The starting design was a nanobody placed against a lysozyme from Pseudomonadota, an enzyme of the family that cuts bacterial cell walls. Nothing here was measured at the bench: the structures are computed models, and every effect was called from how favorably a structure prediction model judged the interface. Whether any of these designs truly binds is unknown. Residues are numbered sequentially along each chain shown, not by an antibody scheme.

Target, lysozyme: MLFGRKNKDIDIDQLREQLTFDEGKINEIYKDHLGYPTFGIGHLVLEGDPEYGLEVGTSVTEDRVVECFAKDVETVVEDCKKLHEGWEDYPQEVKQVIANMMFNMGLTRLSKFNKHNAALQCGDWPTAAIEGRDSRWYEQVTNRAERLMKRLEAL

Starting nanobody: QVQLQESGGGLVQAGGSLRLSCTASGRTFSDFAMGWFRQAPGKEREFVATVGPDGSWTDYADSVKGRFTISRDNAKNTVYLQMNSLKPEDTAVYYCAAGGGRPPRLAHQYDYWGQGTQVTVSS

This is the structural model for those sequences.
Amino acid sequence: MLFGRKNKDIDIDQLREQLTFDEGKINEIYKDHLGYPTFGIGHLVLEGDPEYGLEVGTSVTEDRVVECFAKDVETVVEDCKKLHEGWEDYPQEVKQVIANMMFNMGLTRLSKFNKHNAALQCGDWPTAAIEGRDSRWYEQVTNRAERLMKRLEAL
Amino acid sequence: QVQLQESGGGLVQAGGSLRLSCTASGRTFSDFAMGWFRQAPGKEREFVATVGPDGSWTDYADSVKGRFTISRDNAKNTVYLQMNSLKPEDTAVYYCAAGGGRPPRLAHQYDYWGQGTQVTVSS
Repeated sequence: MLFGRKNKDIDIDQLREQLTFDEGKINEIYKDHLGYPTFGIGHLVLEGDPEYGLEVGTSVTEDRVVECFAKDVETVVEDCKKLHEGWEDYPQEVKQVIANMMFNMGLTRLSKFNKHNAALQCGDWPTAAIEGRDSRWYEQVTNRAERLMKRLEAL
Repeated sequence: QVQLQESGGGLVQAGGSLRLSCTASGRTFSDFAMGWFRQAPGKEREFVATVGPDGSWTDYADSVKGRFTISRDNAKNTVYLQMNSLKPEDTAVYYCAAGGGRPPRLAHQYDYWGQGTQVTVSS
């Protein structure tokens, strides 16, 4: 019904809390697992960022971390909508899982999860979990990936 | 499906050196960042050092910079921690870890852990 039309949009506060755990929150420049300069909640330092070229250990303000996270989430949600035509109608929990995976992998990599994506688009959450586990991504970040796939199974 | 086994711990006098090794079994060793963490009695497990999957970059806790060197040999599925100029405060159980999460300083980003090896530095 029209009353109580909350949660059609992804809950940004829920996503931030979960990504803060999964990505960590470090208010200084550090190297990620591939050696790329990163800060805040998993924000990759880009050539256009004022932090580009700064040394590991350089402090980053909380306000800057919040700003970068907000922009990164906007990009993530935009990319989720590109990947999933039916995005607006997905349950909140499914949106949370997809956005977390998108934040971790990016559009190019996640778009190649053909069977996983097809299962999501059919509303077959158990099959989406099976297919997500059948991935190199799952092997690389097993604990995070298993937490996400269990959330799909629980639907 | 990665099993990690540390070795090389022991008792050493302050100022001395030890070299820890950690051998991985299973697939995809070269896909993981490898880390060393340590835990002293009554304290939380703390980050010591990490090395990227291809060995091209490393990071260290401030407390060990200049004294410890992490390295890896992907042909032998082995990561090393060379510990020089040891101090009594380096006494801890040292754990090897493997994972692909960001940031590699955080323990929960590592999915696989060894059983630990005791390092004791006497004064």

In the starting model, the nanobody's third loop (CDR3) did most of the work. Arg102 formed a salt bridge with the target's Glu23, lay against target Asp32 and His33, and hydrogen-bonded to the backbone of target Phe103. Pro103 and Pro104 covered target Tyr30 and its neighbors. The Gly100 backbone hydrogen-bonded with target His33 and Gln140, and His108 and Gln109 reached the backbone of target Phe21 and Asp22. Asp111 and Tyr112 met the target segment around Thr142. From CDR1, Asp31 paired with target Arg136 and Phe32 rested on target Gln140; from CDR2, Trp57 lay over the target strand from Lys31 to Gly35.

The starting design was the first parent. Each step below was compared with the parent of the moment, which changed only when a variant was predicted to be better.

## Step 1: P103W, Q109Y, D111S

Together, P103W, Q109Y and D111S were predicted to be strongly damaging, and the parent was kept. Pro103 had covered target Ile26 and Tyr30, Gln109 had hydrogen-bonded to the backbone of Asp22, and Asp111 had hydrogen-bonded to Thr142 and Asn143. The model could not place the variant reliably, so its new contacts are unknown. Two much larger side chains and a lost negative charge may each have contributed.

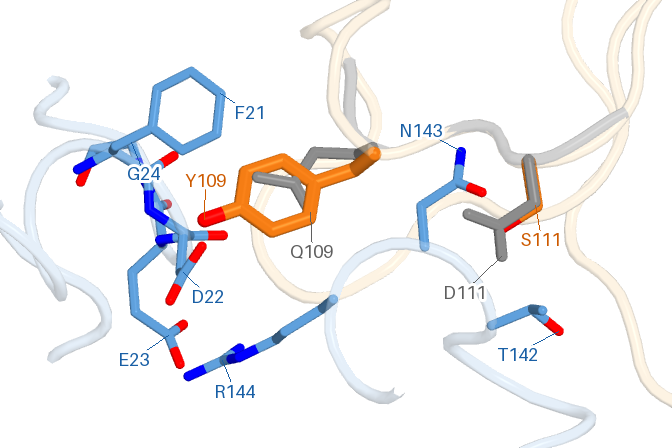
Binder mutations D111S and Q109Y, laid onto the parent's pose, near target Phe21, Asp22, Thr142 and Asn143; old side chains are gray, new ones orange and target residues blue. Throughout, dashed lines are the polar contacts of just the one model drawn; only those that persist from model to model count as bonds in the text.

## Step 2: D31I, G100I, Y112W

With D31I, G100I and Y112W, predicted affinity decreased greatly; the parent stayed. Asp31 in CDR1 had paired with target Arg136, the Gly100 backbone had bonded with target His33 and Gln140, and Tyr112 had hydrogen-bonded to target Thr142. No dependable placement was obtained for the variant. Isoleucine carries no charge to offer an arginine, which is a likely part of the loss, though the three mutations cannot be separated.

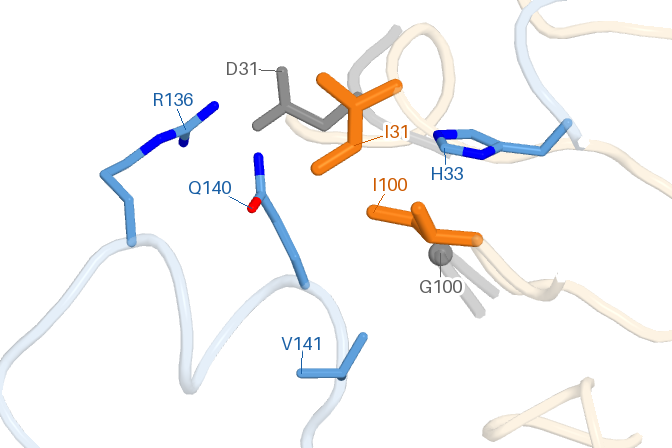
Binder mutations G100I and D31I near target His33, Arg136, Gln140 and Val141.

## Step 3: G101T, R102Y, Q109N

The combination of G101T, R102Y and Q109N was predicted to be severely damaging and was not carried forward. Gly101 had only grazed target His33 and Val141. Arg102 had held target Glu23 by charge and the backbone of Phe103 by a hydrogen bond, while Gln109 had reached the backbone of Asp22. The variant's own contacts could not be read with confidence. Tyrosine cannot replace arginine's positive charge opposite Glu23, a plausible contributor.

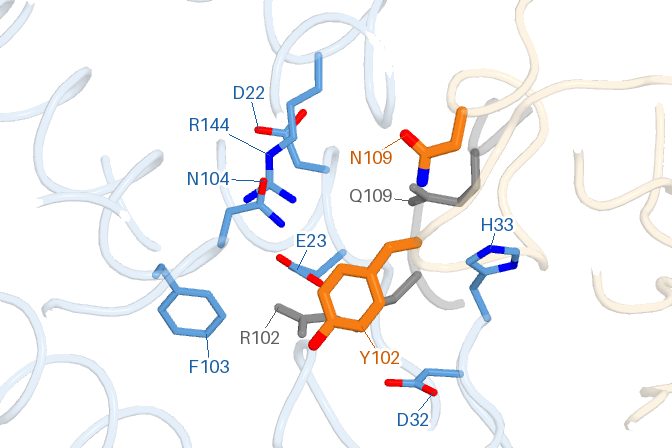
Binder mutations R102Y and Q109N near target Asp22, Glu23, His33 and Phe103.

## Step 4: D31Y, R102F, L106F

D31Y, R102F and L106F, made together, gave a large decrease in predicted affinity, so the parent was unchanged. The first two removed the charged partners of target Arg136 and Glu23. Leu106, in CDR3, had made only slight contact with target Gly24 and Ile26. The modelled position of the variant was again unreliable. Losing both charges probably hurt, but the share of each mutation is unknown.

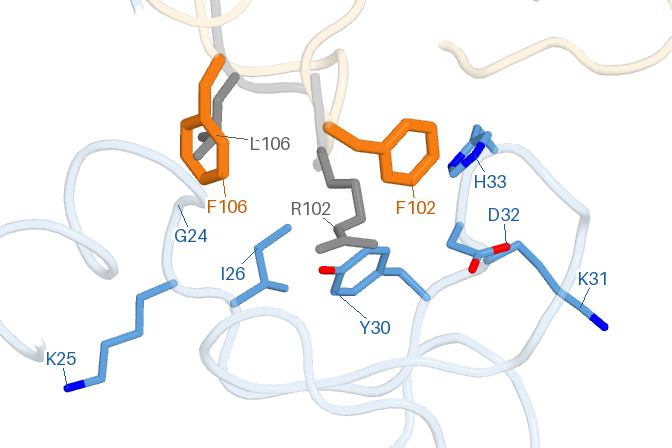
Binder mutations R102F and L106F near target Gly24, Ile26, Asp32 and His33.

## Step 5: G52Y, G100F, D111E

G52Y, G100F and D111E as a set were predicted to be highly damaging, and none was kept. Gly52 in CDR2 had sat lightly against target His33; Gly100 had bonded through its backbone to His33 and Gln140; Asp111 had lain on Val141, Thr142 and Asn143, with hydrogen bonds to the last two. The model gave no trustworthy new arrangement. Two glycines became bulky aromatics, so crowding is a reasonable suspicion. D111E kept the charge but lengthened the side chain, and its own effect was not isolated.

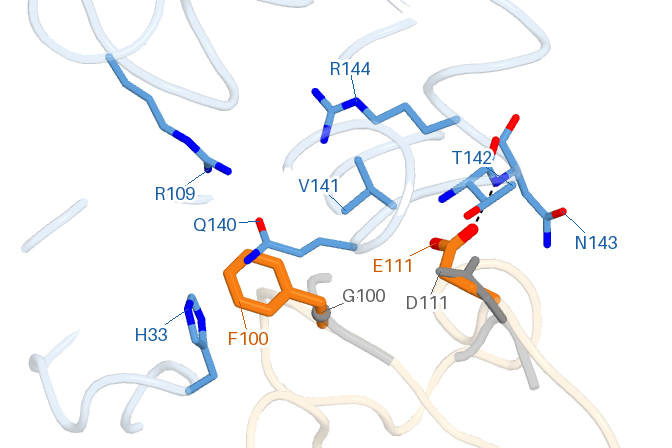
Binder mutations D111E and G100F near target His33, Gln140, Thr142 and Asn143.

## Step 6: W57H, G101Y, D111S

Predicted affinity fell sharply with W57H, G101Y and D111S, and the parent remained in place. Trp57 had spread across target residues Lys31 to Gly35, Gly101 had lightly met His33 and Val141, and Asp111 had bonded to Thr142 and Asn143. The variant could not be positioned with certainty. Histidine offers less surface than tryptophan, and tyrosine far more than glycine; either change could have disturbed the fit.

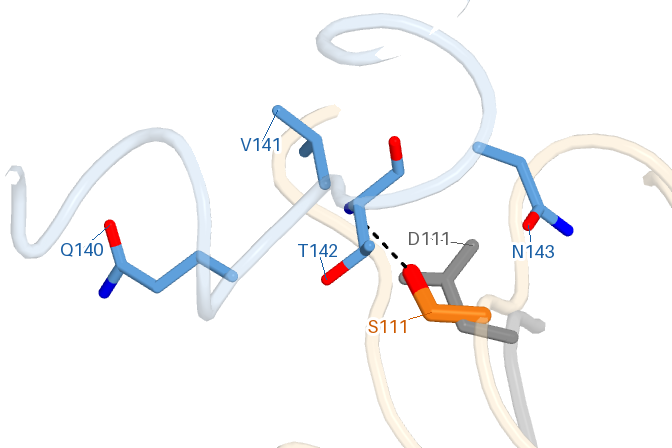
Binder mutation D111S near target Gln140, Val141, Thr142 and Asn143.

## Step 7: G52Y

G52Y, tested alone, was predicted to be strongly damaging; the parent was retained. Gly52 had only brushed target His33, so little direct contact was at stake. The new contacts could not be modelled dependably. Because this was a single mutation, the loss belongs to it, and the likeliest reason is that a large aromatic side chain did not fit between CDR2 and the target strand.

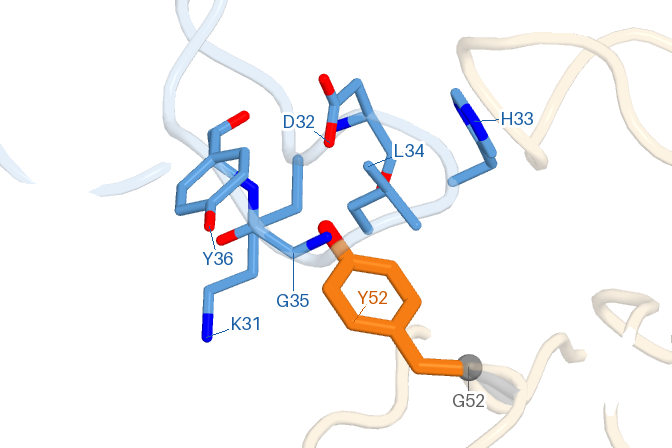
Binder mutation G52Y, laid onto the parent's pose, near target Asp32, His33, Leu34 and Gly35.

## Step 8: H108N

H108N, also alone, was predicted to be advantageous and became the new parent. His108 in CDR3 had lain against target Phe21 and hydrogen-bonded to its backbone. Asn108 kept that hydrogen bond without the wider contact. Elsewhere, the Arg102 backbone gained a hydrogen bond with the backbone of target His33, the Arg102 side chain met Gly42, and Pro103 touched Glu23. A less bulky side chain at 108 may have let the loop settle more closely.

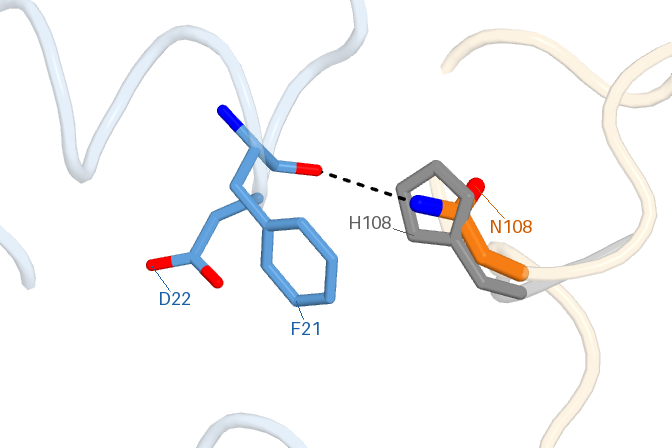
Binder mutation H108N near target Phe21 and Asp22.

## Step 9: R27K, G100T, L106Q

R27K, G100T and L106Q were predicted to be tolerated as a group, with no clear change, so the parent was kept. Residue 27 had no steady contact with the target before or after. Thr100 kept the backbone bond to target His33, and its side chain bonded to the backbone of Gln140. Gln106 held target Ile26 more loosely than Leu106 had. Thr28 gained a hydrogen bond to target Glu139 and Asp31 one to Gln140, while Trp57 lost Leu34. These gains and losses may have balanced.

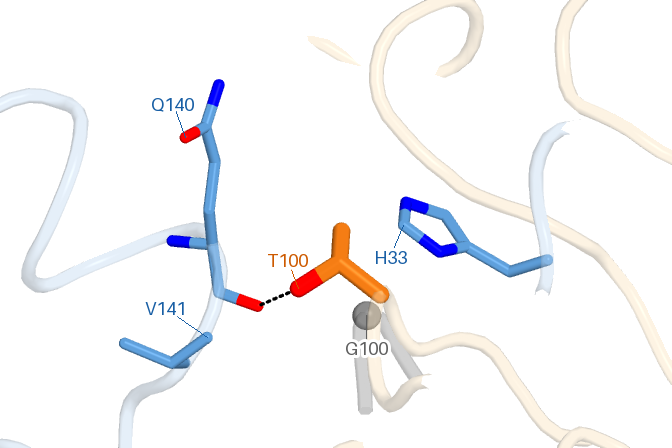
Binder mutation G100T near target His33, Gln140 and Val141.

## Step 10: F32N, G101S, Y110D

F32N, G101S and Y110D together produced a large drop in predicted affinity and were set aside. Phe32 in CDR1 had rested on target Glu139 and Gln140; Gly101 and Tyr110 had made only marginal contacts, the latter with Asn143. The variant's placement was too uncertain to describe. Asparagine lacks the aromatic surface of phenylalanine, which may explain part of the loss.

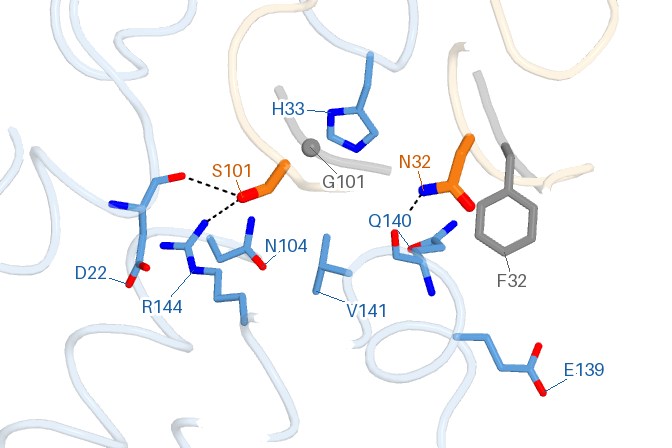
Binder mutations G101S and F32N near target His33, Glu139, Gln140 and Val141.

## Step 11: F32Y, P53T, P103S

The trio F32Y, P53T and P103S was predicted to be advantageous, and all three entered the parent. Tyr32 stayed on target Gln140 and added a hydrogen bond to the backbone of Glu139. Thr53, in CDR2, paired backbone to backbone with target His33 and also met Leu34, where Pro53 had made only light contact. Ser103 hydrogen-bonded to Tyr30 and the backbone of Glu23 but gave up Ile26. Trp57 shifted, losing Asp32, His33 and Leu34 while gaining Val56. The added polar links probably outweighed this, though no single mutation can be credited.

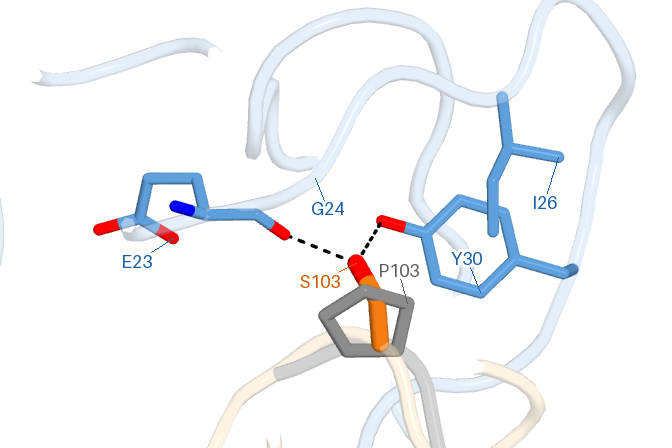
Binder mutation P103S near target Glu23, Ile26 and Tyr30.

## Step 12: G52S, G100H, S103A

G52S, G100H and S103A in combination increased predicted affinity, and all three were carried forward. Ser52 reached target Leu34. His100 hydrogen-bonded to target His33 through both backbone and side chain, and covered Gln140 and Val141. Ala103 gave up the hydrogen bonds of Ser103 but still lay against Tyr30. Tyr112 gained a hydrogen bond to the backbone of Glu139. The new contacts from residue 100 plausibly helped, but the three effects were not separated.

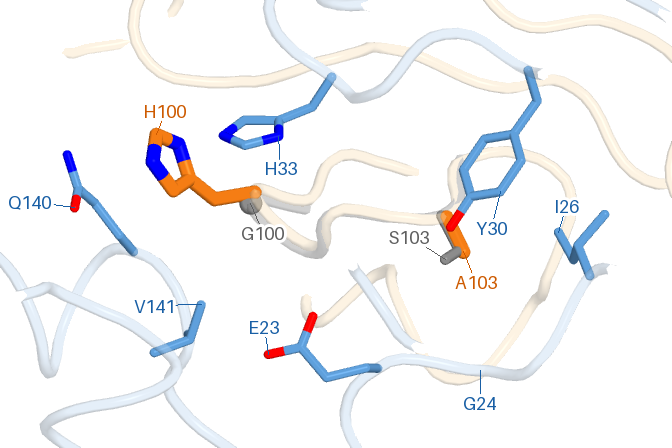
Binder mutations G100H and S103A near target Glu23, Tyr30, His33 and Gln140.

## Step 13: R102K

R102K, a lone mutation, was predicted to be tolerated, leaving affinity about level; the parent was not replaced. Arg102 had paired with target Glu23 and hydrogen-bonded to the backbone of Phe103 and Asn104. Lys102 preserved the salt bridge and the bond to Phe103 but lost Asn104. Keeping the positive charge opposite Glu23 seems to have been enough.

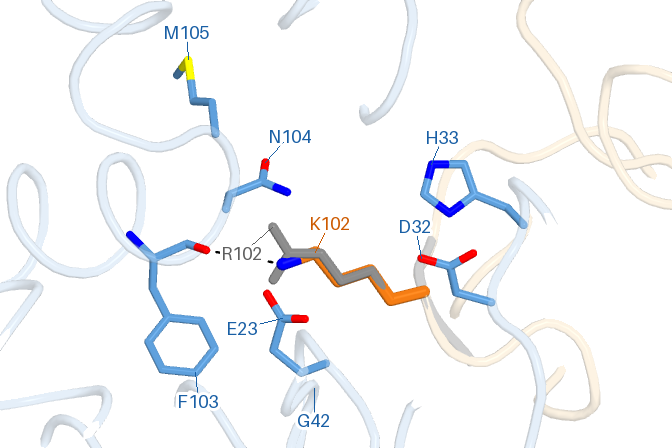
Binder mutation R102K near target Glu23, Phe103 and Asn104.

## Step 14: D31N, A103G, L106F

D31N, A103G and L106F together were predicted to be damaging, though less drastically than the worst earlier sets, and the parent stood. Asn31 lost the salt bridge with target Arg136 and the hydrogen bond to Gln140. Gly103 held Tyr30 more weakly than Ala103 had. Phe106 kept Ile26 and added Gly24, while His100 lost Val141. The missing charge at 31 is a likely cause, but not an isolated one.

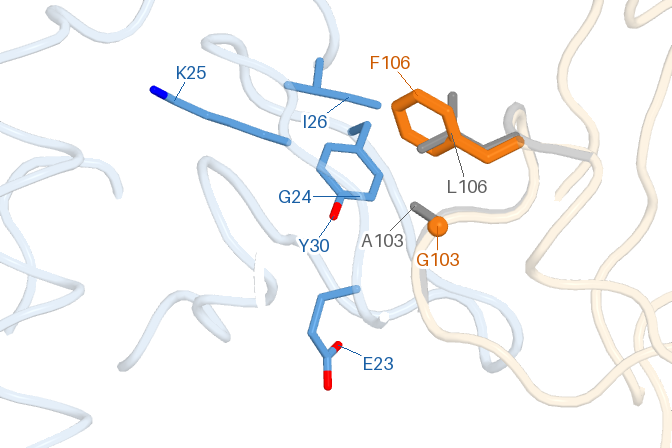
Binder mutations L106F and A103G near target Glu23, Gly24, Ile26 and Tyr30.

## Step 15: A33Y

A33Y, made by itself, was predicted to be damaging, so alanine was kept. Both Ala33 and Tyr33, in CDR1, lay against target His33. Around the new side chain, however, Asp31 lost its hydrogen bond to Gln140, and Thr53 lost its backbone pairing with His33 and its contact with Leu34. Arg102 gained Gly42. The larger tyrosine probably pushed neighboring loops out of place.

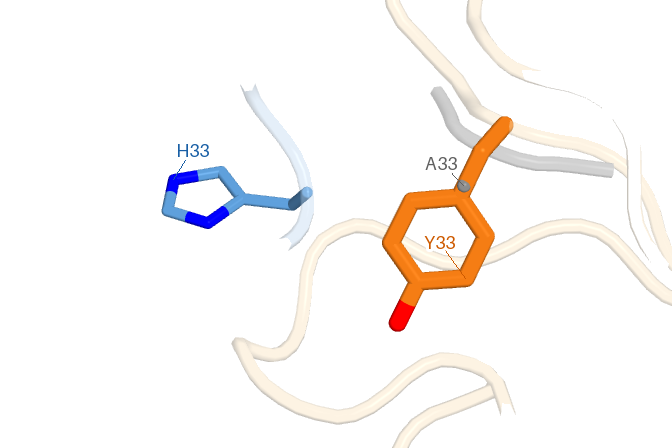
Binder mutation A33Y near target His33.

## Step 16: D31S, P104L, D111N

With D31S, P104L and D111N, predicted affinity decreased, and the parent was left as it was. Ser31 lost the links to target Arg136 and Gln140. Leu104 kept Asp32 and added His33. Asn111 still touched Val141 but lost Thr142 and Asn143 along with their hydrogen bonds. Arg102 let go of Asn104, and Leu106 of Ile26. Some contacts appeared elsewhere, including a backbone bond between Gly101 and His33. Removing two negative charges probably cost more than these returned.

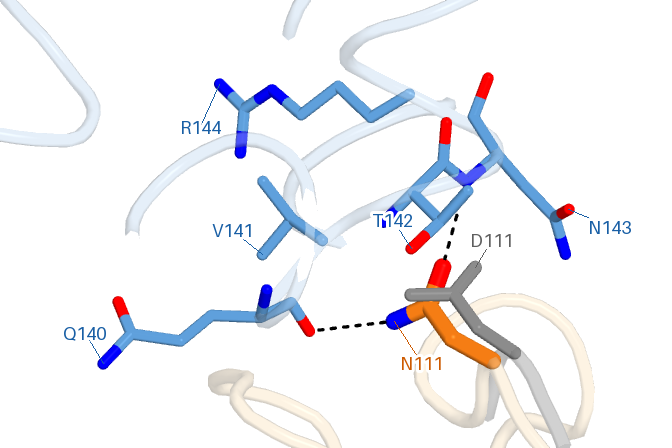
Binder mutation D111N near target Val141, Thr142, Asn143 and Arg144.

## Step 17: N108I

N108I on its own was predicted to be tolerated, with affinity essentially unchanged, and the parent kept Asn108. The hydrogen bond to the backbone of target Phe21 disappeared, and Ile108 lay against Phe21 instead. Greasy contact with an aromatic residue apparently made up for the lost polar link.

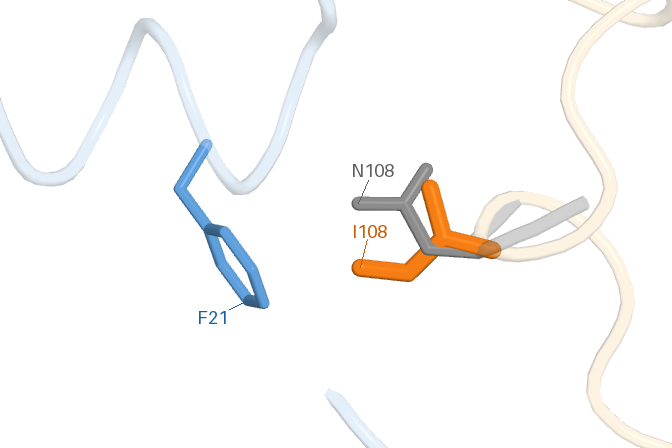
Binder mutation N108I near target Phe21.

## Step 18: S52L, G101A, N108M

S52L, G101A and N108M were together predicted to be strongly damaging and were not adopted. Leu52 moved from target Leu34 to Lys31, Asp32 and His33. Ala101 gained a backbone bond with His33, and Met108 traded its predecessor's hydrogen bond for contact with Phe21 and Asp22. Meanwhile Tyr32 lost Glu139 and Gln140, and Asp31 lost Gln140. The bulkier residue 52 may have displaced CDR1, but the contacts alone do not fully account for so large a drop.

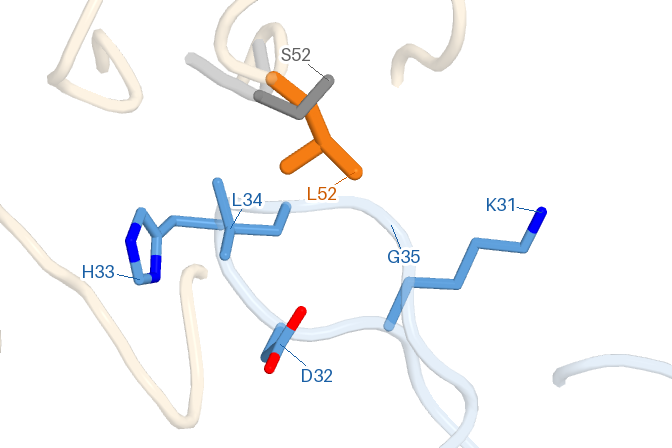
Binder mutation S52L near target Lys31, Asp32, His33 and Leu34.

## The resulting design

The last parent was the best design overall, with predicted affinity far above that of the start. It carried F32Y, G52S, P53T, G100H, P103A and H108N.

Final nanobody: QVQLQESGGGLVQAGGSLRLSCTASGRTFSDYAMGWFRQAPGKEREFVATVSTDGSWTDYADSVKGRFTISRDNAKNTVYLQMNSLKPEDTAVYYCAAGHGRAPRLANQYDYWGQGTQVTVSS

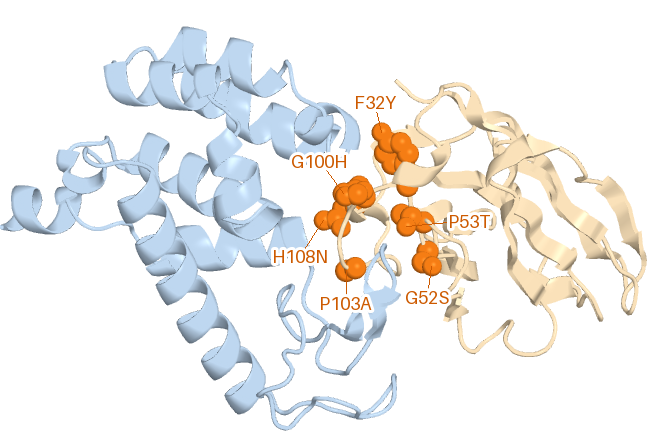
The whole final complex, with the target in pale blue, the binder in pale orange, and side chains that differ from the start as orange spheres.

## What this target wants from a binder

The predictions favor charge matching at the edges of the site. A positive side chain at binder position 102 suits target Glu23: lysine alone was tolerated, while sets containing an aromatic there failed. A negative one at 31 suits target Arg136, and aspartate at 111 suits the Thr142 and Asn143 segment. Every set that changed 31 or 111 lost ground, but neither position was tested alone.

Around target His33, the predictions favor small residues in CDR1 and CDR2. Tyrosine was harmful by itself at both 33 and 52, whereas serine at 52 and threonine at 53 belonged to improved sets. Position 100 accepted threonine or histidine, both able to hydrogen-bond, within tolerated or improved sets; isoleucine and phenylalanine appeared only in failing ones. Glycine at 101 is the cautious choice, since every set that replaced it did badly.

An aromatic at 32, preferably tyrosine, suits target Glu139 and Gln140. At 103, next to target Tyr30, serine and alanine featured in gains, and tryptophan and glycine in losses. Position 108 is more forgiving: asparagine improved on histidine, and isoleucine matched asparagine. Keeping Trp57 and Gln109 is prudent, though their replacements were never tested alone. Above all, the predictions advise against bulk beside His33 and against giving up the charges that face Glu23 and Arg136.